Interviewer: The target is a DUF2237 domain-containing protein from Ustilaginomycotina: MDRPLNVFGRPLTQCGTNPMTGFYRDGYCNTGTADGGSHTVAAVVSQKWLEFSASKGNDLRPILSDGCPWCLCVSRWKQSFDAFKRGELPKEGVPKVKLDATHQHALVVVSLEDLQGFAFEDGRGGSGAQDPARGGPIR

The starting design is an 80-residue minibinder: NRKEIEKLIKKNIKKAIKKELGKGSLDFKIKSFEFSPKSKKILEVDVLIKYKGKSEIYMFILNIKKQELGSEDNFLDKIR

This is the structural model for those sequences.
Amino acid sequence: MDRPLNVFGRPLTQCGTNPMTGFYRDGYCNTGTADGGSHTVAAVVSQKWLEFSASKGNDLRPILSDGCPWCLCVSRWKQSFDAFKRGELPKEGVPKVKLDATHQHALVVVSLEDLQGFAFEDGRGGSGAQDPARGGPIR
Amino acid sequence: NRKEIEKLIKKNIKKAIKKELGKGSLDFKIKSFEFSPKSKKILEVDVLIKYKGKSEIYMFILNIKKQELGSEDNFLDKIR
Repeated sequence: MDRPLNVFGRPLTQCGTNPMTGFYRDGYCNTGTADGGSHTVAAVVSQKWLEFSASKGNDLRPILSDGCPWCLCVSRWKQSFDAFKRGELPKEGVPKVKLDATHQHALVVVSLEDLQGFAFEDGRGGSGAQDPARGGPIR
Repeated sequence: NRKEIEKLIKKNIKKAIKKELGKGSLDFKIKSFEFSPKSKKILEVDVLIKYKGKSEIYMFILNIKKQELGSEDNFLDKIR
């Protein structure tokens, strides 16, 4: 497997470089067996999420601000999603997800349907509107 | 200097592990650390941890001024 795939089975796109993110610090939400956190969810964080996550022992406010792209650990994204489902966090507190930049390994923990409910810039261009992509870890 | 920063990181990791495990400890090695470009007192730290037969890299955020270690990937929450 020479290229990482997103949640649609297409080539993974870049999450962001300002700030530089990703387990390998190359702007991609790529992962591997050494990545204990599974930094696979390409998120656009909000101030509400930054405050929520800080209250849960993950204070990224010194390095991130509202609107920053960041490769989140899937468990931290799920944490906010579960809090929303329990009525403890408003919907805007769950980070929006750049689906084309979200690694398919995130699907071990969360469903594509749940991620799609928080898609970043939903009307901008569906994740299926790209050039044909080939490959995947399961071929 | 890097040696003194490394000792500070180790001190805070040991403190956090002791807090979560009580008496216990676990094997870890600092793989890398970087000062945040947005804050002169924040370190982003990658730590190789051997726990329950697995060796994985976990990411921590250390506020040097407050001596507070946060777990970006909730590892500390998972070892309780």

Where do they meet?

Designer: Mostly along the target's loops. The binder's third strand pairs its backbone with target Ala34 and Gly36 and lies against target Phe23, His39 and Leu60. Its second strand reaches target Arg25 and Pro62, while its fourth strand and the following loop reach Arg76 on a target helix. All structures and effects on binding here are computed predictions, not measurements.

Interviewer: How do Ile57Glu and Met59Lys together affect affinity?

Designer: Predicted affinity falls sharply. These third-strand residues originally rest on target Phe23 and His39, respectively, and the variant has no reliable pose. Charges probably suit these ring contacts poorly, though neither mutation can be blamed alone.

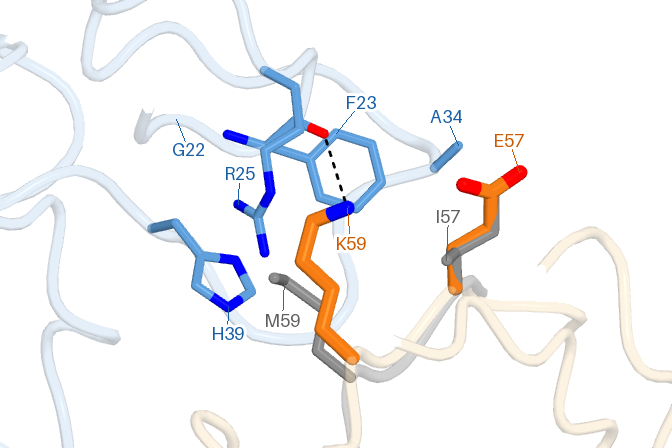
Ile57Glu and Met59Lys near target Phe23 and His39, with old side chains gray, new ones orange and target residues blue. Each close-up shows one of several predicted models, with close polar atoms joined by dashes; the text goes by what most predictions agree on, which may be fewer bonds.

Interviewer: Would ordering Met59Trp with Asn74Glu give me a better binder?

Designer: No, an equivalent one is predicted. Binder Trp59 trades target His39 for the hydrophobic Leu60, Ile63 and Trp70. In the binder's loop, Glu74 keeps the hydrogen bond to target Ser75, adds one to Gln79 and forms a salt bridge with Arg76. The added contacts bring no clear gain, so the starting design remains the current lead.

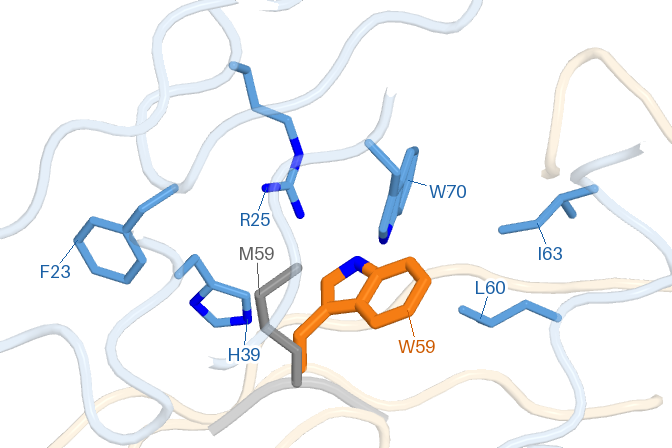
Met59Trp among target His39, Leu60, Ile63 and Trp70.

Interviewer: Is Glu56Asp a favourable change?

Designer: No, it is modelled as strongly unfavourable. The third-strand glutamate lies against target Gly36, and with aspartate the binder cannot be placed confidently. The charge is unchanged, which suggests that reach matters.

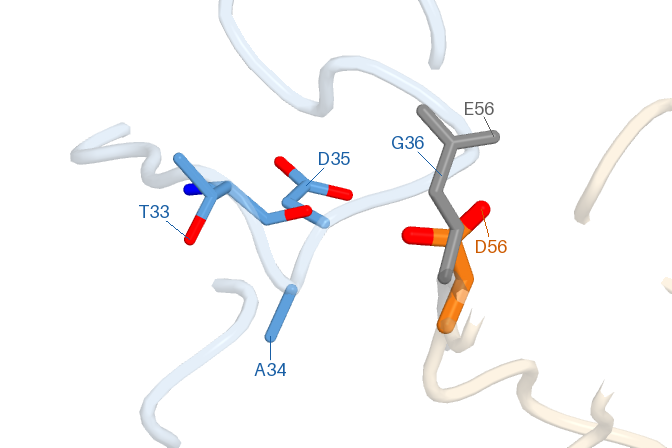
Glu56Asp beside target Ala34, Asp35 and Gly36.

Interviewer: Characterise the effect of Glu56Gln with Tyr58Leu.

Designer: Unfavourable: predicted binding suffers greatly. Both original side chains cover target Gly36, and no dependable complex emerges without them. The lost charge, the lost ring or both could be responsible.

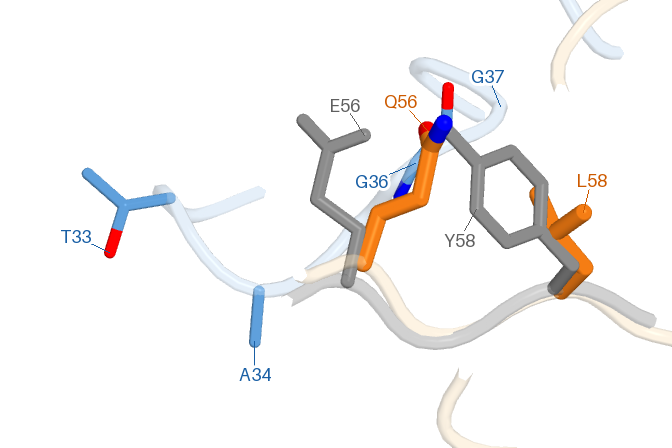
Glu56Gln and Tyr58Leu, laid onto the earlier pose near target Ala34 and Gly36.

Interviewer: What does Tyr58Ala alone do to affinity?

Designer: Computed affinity drops steeply, and the pose becomes uncertain. Target Gly36 has no side chain, leaving backbone that a flat ring can cover. Alanine is probably too small to do that.

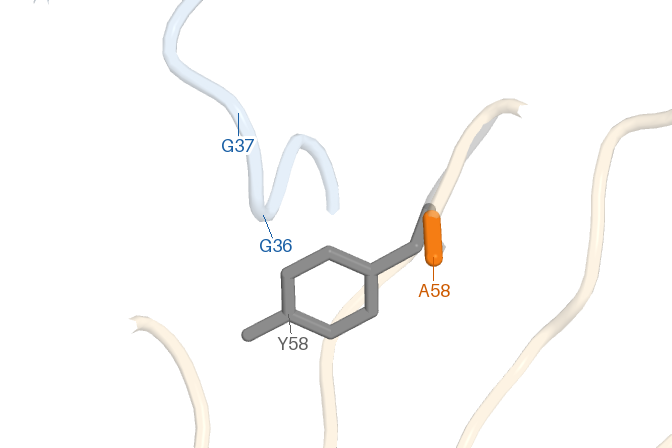
Tyr58Ala, laid onto the earlier pose beside target Gly36 and Gly37.

Interviewer: Would Met59Gln with Ile61Met make a better binder?

Designer: No, a much worse one is expected. The original third-strand residues touch target His39 and Leu60, respectively, while the variant finds no convincing placement. Added polarity at 59 or lost branching at 61 may spoil the fit.

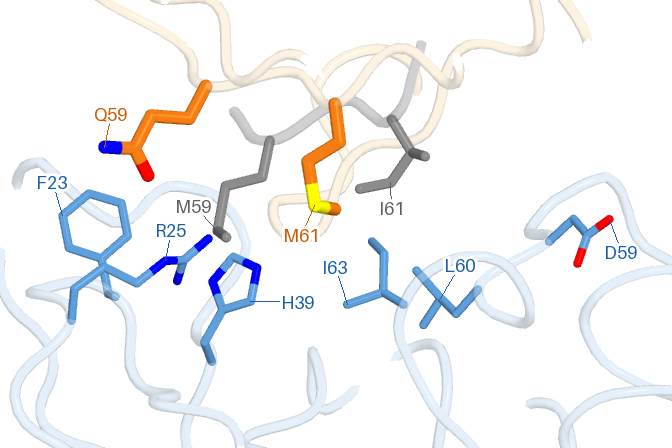
Met59Gln and Ile61Met near target His39, Leu60 and Ile63.

Interviewer: Could you say whether Tyr58Lys is favourable?

Designer: It is predicted to be highly unfavourable. Tyrosine's contact with target Gly36 gives way to an unresolved pose. Since long lysine fares badly, as small alanine does, I infer that the ring matters.

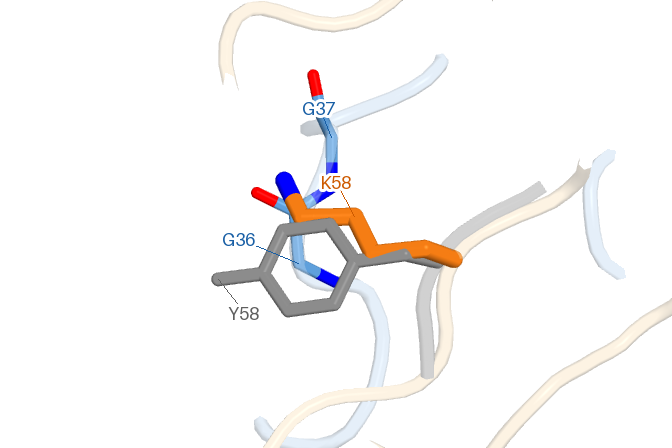
Tyr58Lys, laid onto the earlier pose by target Gly36 and Gly37.

Interviewer: How would you characterise Ser55Glu with Ile57Thr?

Designer: Favourable: modelled binding improves, and this design becomes the current lead. On the third strand, binder position 55 has no steady contact before or after. Threonine, branched like isoleucine, keeps the packing against target Phe23 and the backbone hydrogen bonds to Ala34 and Gly36. These unchanged contacts don't explain the gain.

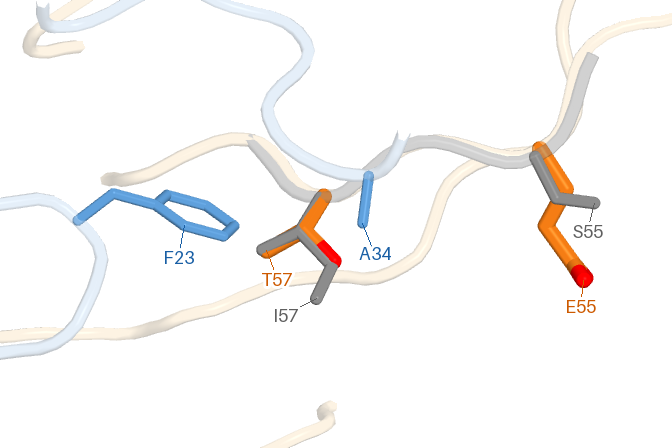
Ser55Glu and Ile57Thr with target Phe23 and Ala34.

Interviewer: Evaluate the effect of Ser71Thr on affinity.

Designer: Predicted affinity decreases greatly. This fourth-strand serine uses its backbone to hydrogen-bond with target Gly57 and Arg76, and the variant has no trustworthy pose. Threonine's extra methyl may crowd that close approach.

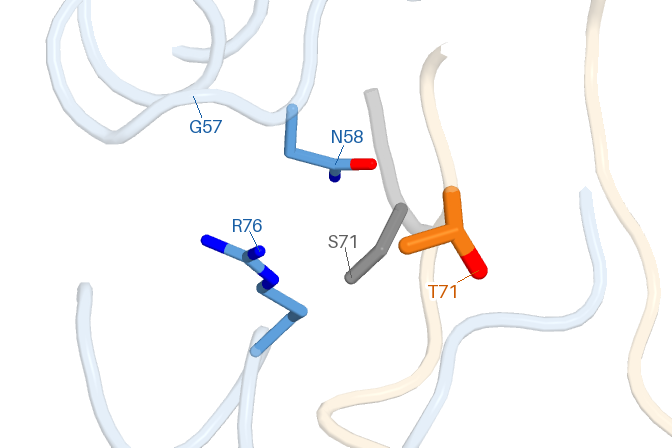
Ser71Thr near target Gly57, Asn58 and Arg76.

Interviewer: Would I get a better binder with Asp73Gly?

Designer: Yes, a better one is predicted, and it becomes the current lead. The loop aspartate's packing against target Gly37 and Cys73 disappears, but glycine keeps the backbone hydrogen bond to target Arg76 and adds one to Asn58. Its flexibility may let the binder resettle. Binder Lys38 gains hydrogen bonds to target Leu64 and Ser65, and binder Glu44 meets target Ile63. Meanwhile, binder Thr57 loses its bond to target Gly36, and binder Met59 leaves target Phe23 and His39.

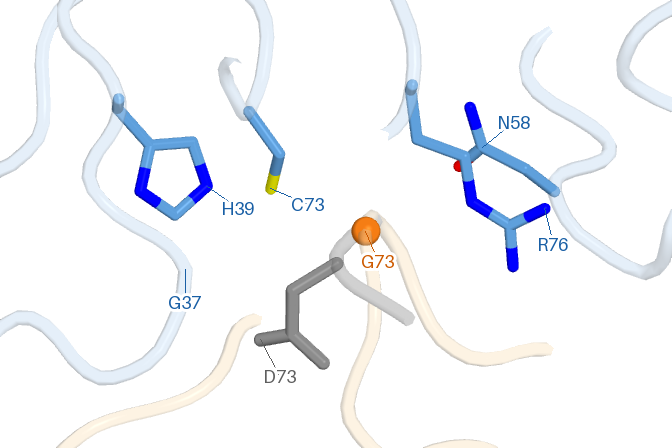
Asp73Gly among target Gly37, Asn58, Cys73 and Arg76.

Interviewer: Is combining Lys38Glu, Thr57Tyr, Ile61Asn and Ser71Tyr favourable?

Designer: No, it is computed to be very unfavourable, with no credible pose. It reverses the charge of a lysine bonded to target backbone at Arg61 and Leu64, and puts a polar group where isoleucine meets target Leu60, Pro62 and Ile63. It also adds bulk near target Phe23 and Gly57. Any of these could hurt.

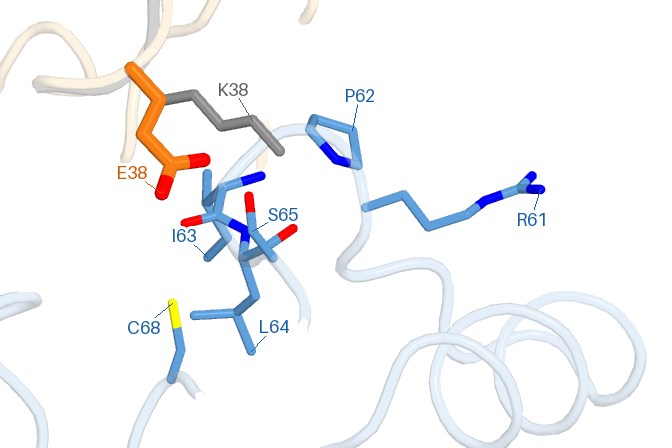
Lys38Glu, laid onto the earlier pose near target Arg61, Leu64 and Ser65.

Interviewer: Characterise the effect of Ile61Val.

Designer: Unfavourable: expected binding suffers badly. Valine, one carbon smaller, still touches target Pro62 and Ile63 but no longer reaches Leu60. Filling that hydrophobic patch appears important.

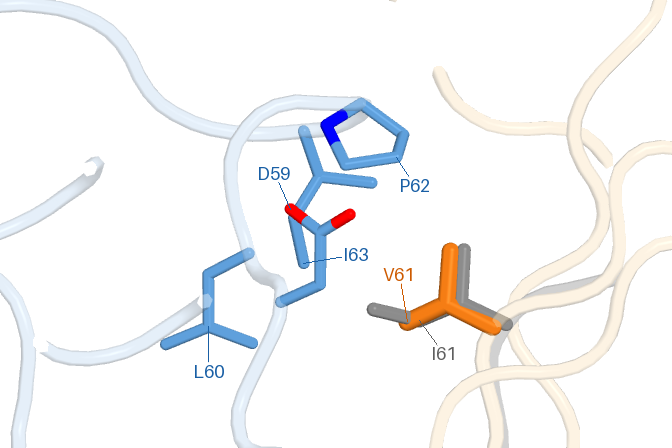
Ile61Val beside target Leu60, Pro62 and Ile63.

Interviewer: What happens to affinity with Pro37Gln?

Designer: Predicted affinity increases, making this the current lead. The loop proline has no steady target contact, whereas glutamine rests on target Pro19 and hydrogen-bonds to the backbone of Met20. Its longer, polar side chain seems to extend the interface.

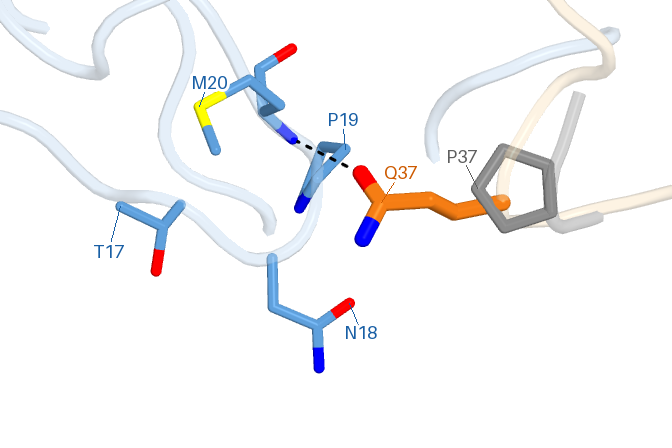
Pro37Gln near target Asn18, Pro19 and Met20.

Interviewer: Would ordering Phe35Tyr, Lys41Asp, Glu44Met and Glu55Arg together give me a better binder?

Designer: Yes, by prediction, and all four enter the current lead. On the second strand, binder Met44 gives up glutamate's salt bridge to target Arg25 but stays against Ile63, a plausible partner for a nonpolar chain. Binder positions 35 and 41 still lack steady contacts, and 55 only grazes target Ala34.

Elsewhere, binder Ser36 gains a hydrogen bond to the backbone of target Pro62, and binder Lys38 settles against target Leu64. Binder Gln37 loses its bond to target Met20, and binder Asp77 its salt bridge to target Arg76. No single mutation can take the credit.

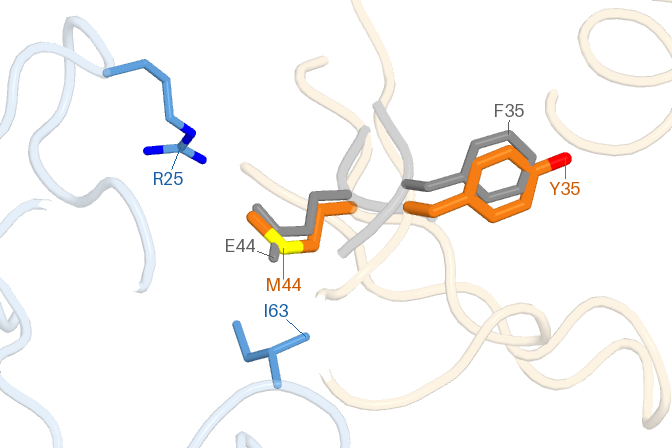
Glu44Met and Phe35Tyr, shown with target Arg25 and Ile63.

Interviewer: Are Gln37Met, Asp46Glu, Glu56Phe and Glu72Arg favourable together?

Designer: No, they are modelled as strongly unfavourable. Methionine touches target Asn18 and Pro19 but loses glutamine's hydrogen bond to Asn18. Binder position 46 loses its salt bridge to target Arg25, and 56 now only skims target Ala34 and Gly36. On the fourth strand, binder Glu72 hydrogen-bonds to target His39 and contacts Leu60, whereas arginine merely brushes target Gly57. Binder Tyr58 also leaves target Gly36, and new contacts elsewhere apparently cannot compensate.

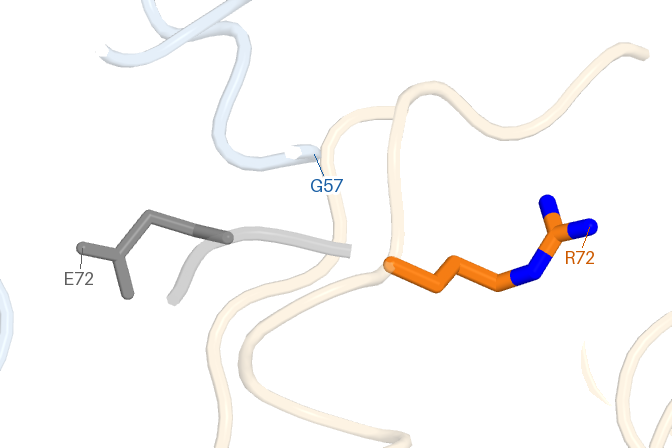
Glu72Arg near target Gly57, with the old binder laid onto the new pose.

Interviewer: Characterise Ser36Lys, Asp46Gly, Arg55Val and Ser71Arg as a set.

Designer: Unfavourable: predicted binding suffers severely, and no reliable pose remains. The set removes the serine bonded to target Pro62 and the aspartate paired with target Arg25. Binder positions 55 and 71 make only glancing contact beforehand, though arginine at 71 may be too bulky. The causes can't be separated.

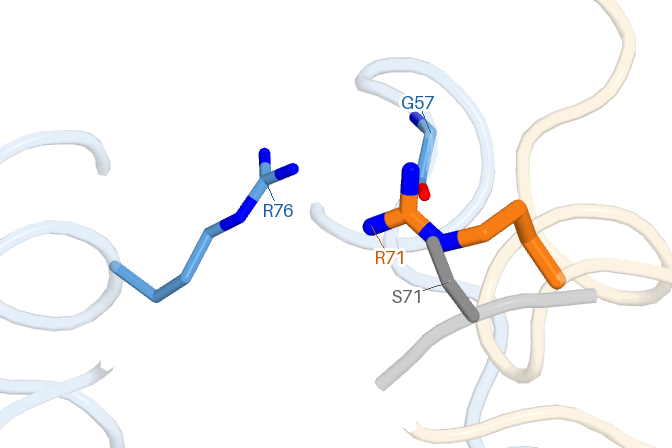
Ser71Arg, laid onto the earlier pose near target Gly57 and Arg76.

Interviewer: Evaluate Ile61Val in the current lead.

Designer: Computed affinity decreases, though less drastically than before. Valine again keeps target Pro62 and Ile63 and loses Leu60. Binder Asp77 regains its salt bridge with target Arg76, which may soften the loss, but isoleucine stays.

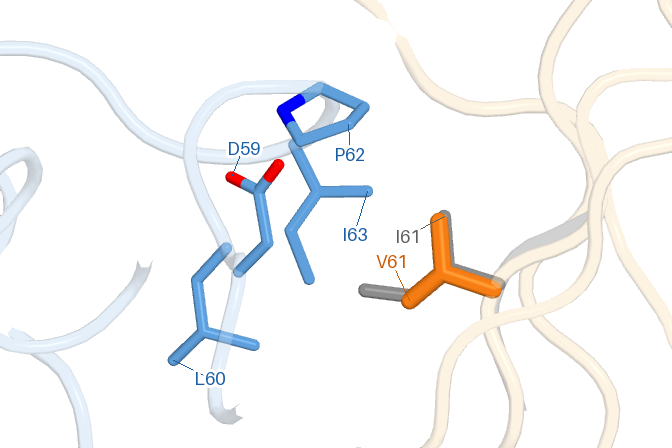
Ile61Val with target Asp59, Leu60, Pro62 and Ile63.

Interviewer: Which design comes out best overall?

Designer: The one carrying Phe35Tyr, Pro37Gln, Lys41Asp, Glu44Met, Ser55Arg, Ile57Thr and Asp73Gly. It is predicted to bind far better than the start, with a confidently modelled interface.

Its sequence is: NRKEIEKLIKKNIKKAIKKELGKGSLDFKIKSFEYSQKSKDILMVDVLIKYKGKRETYMFILNIKKQELGSEGNFLDKIR

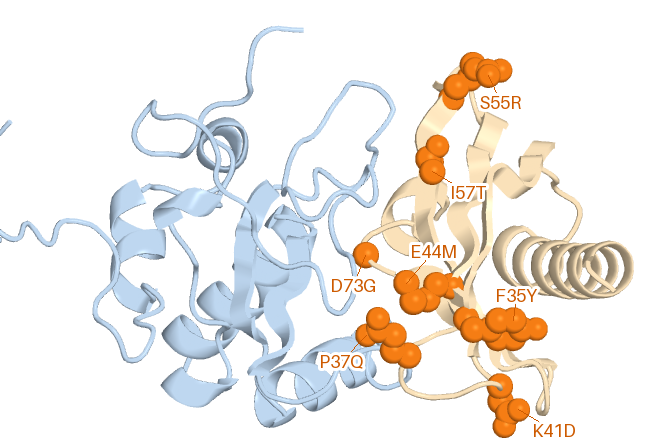
The final complex, with the target pale blue, the binder pale orange and side chains that differ from the start as orange spheres.

Interviewer: What does this target want from a binder?

Designer: The predictions favour a third strand fitted closely to the target's loops. That means binder Glu56 and aromatic Tyr58 over target Gly36, a compact, uncharged residue such as Thr57 against target Phe23, and binder Ile61 spanning target Leu60, Pro62 and Ile63. Hydrophobic side chains seem to suit binder positions 59 and 44, against target Trp70 and Ile63.

Around that core, they favour hydrogen bonds from binder Ser36, Gln37 and Lys38, and glycine at 73, whose backbone meets target Asn58 and Arg76. The best design also keeps binder Asp46 paired with target Arg25 and binder Glu72 with target His39, though neither is tested alone.

They disfavour shortening binder positions 56 or 61, removing the ring at 58 and enlarging Ser71. On evidence from combined mutations only, they also disfavour charge at 57 and strongly polar side chains at 59.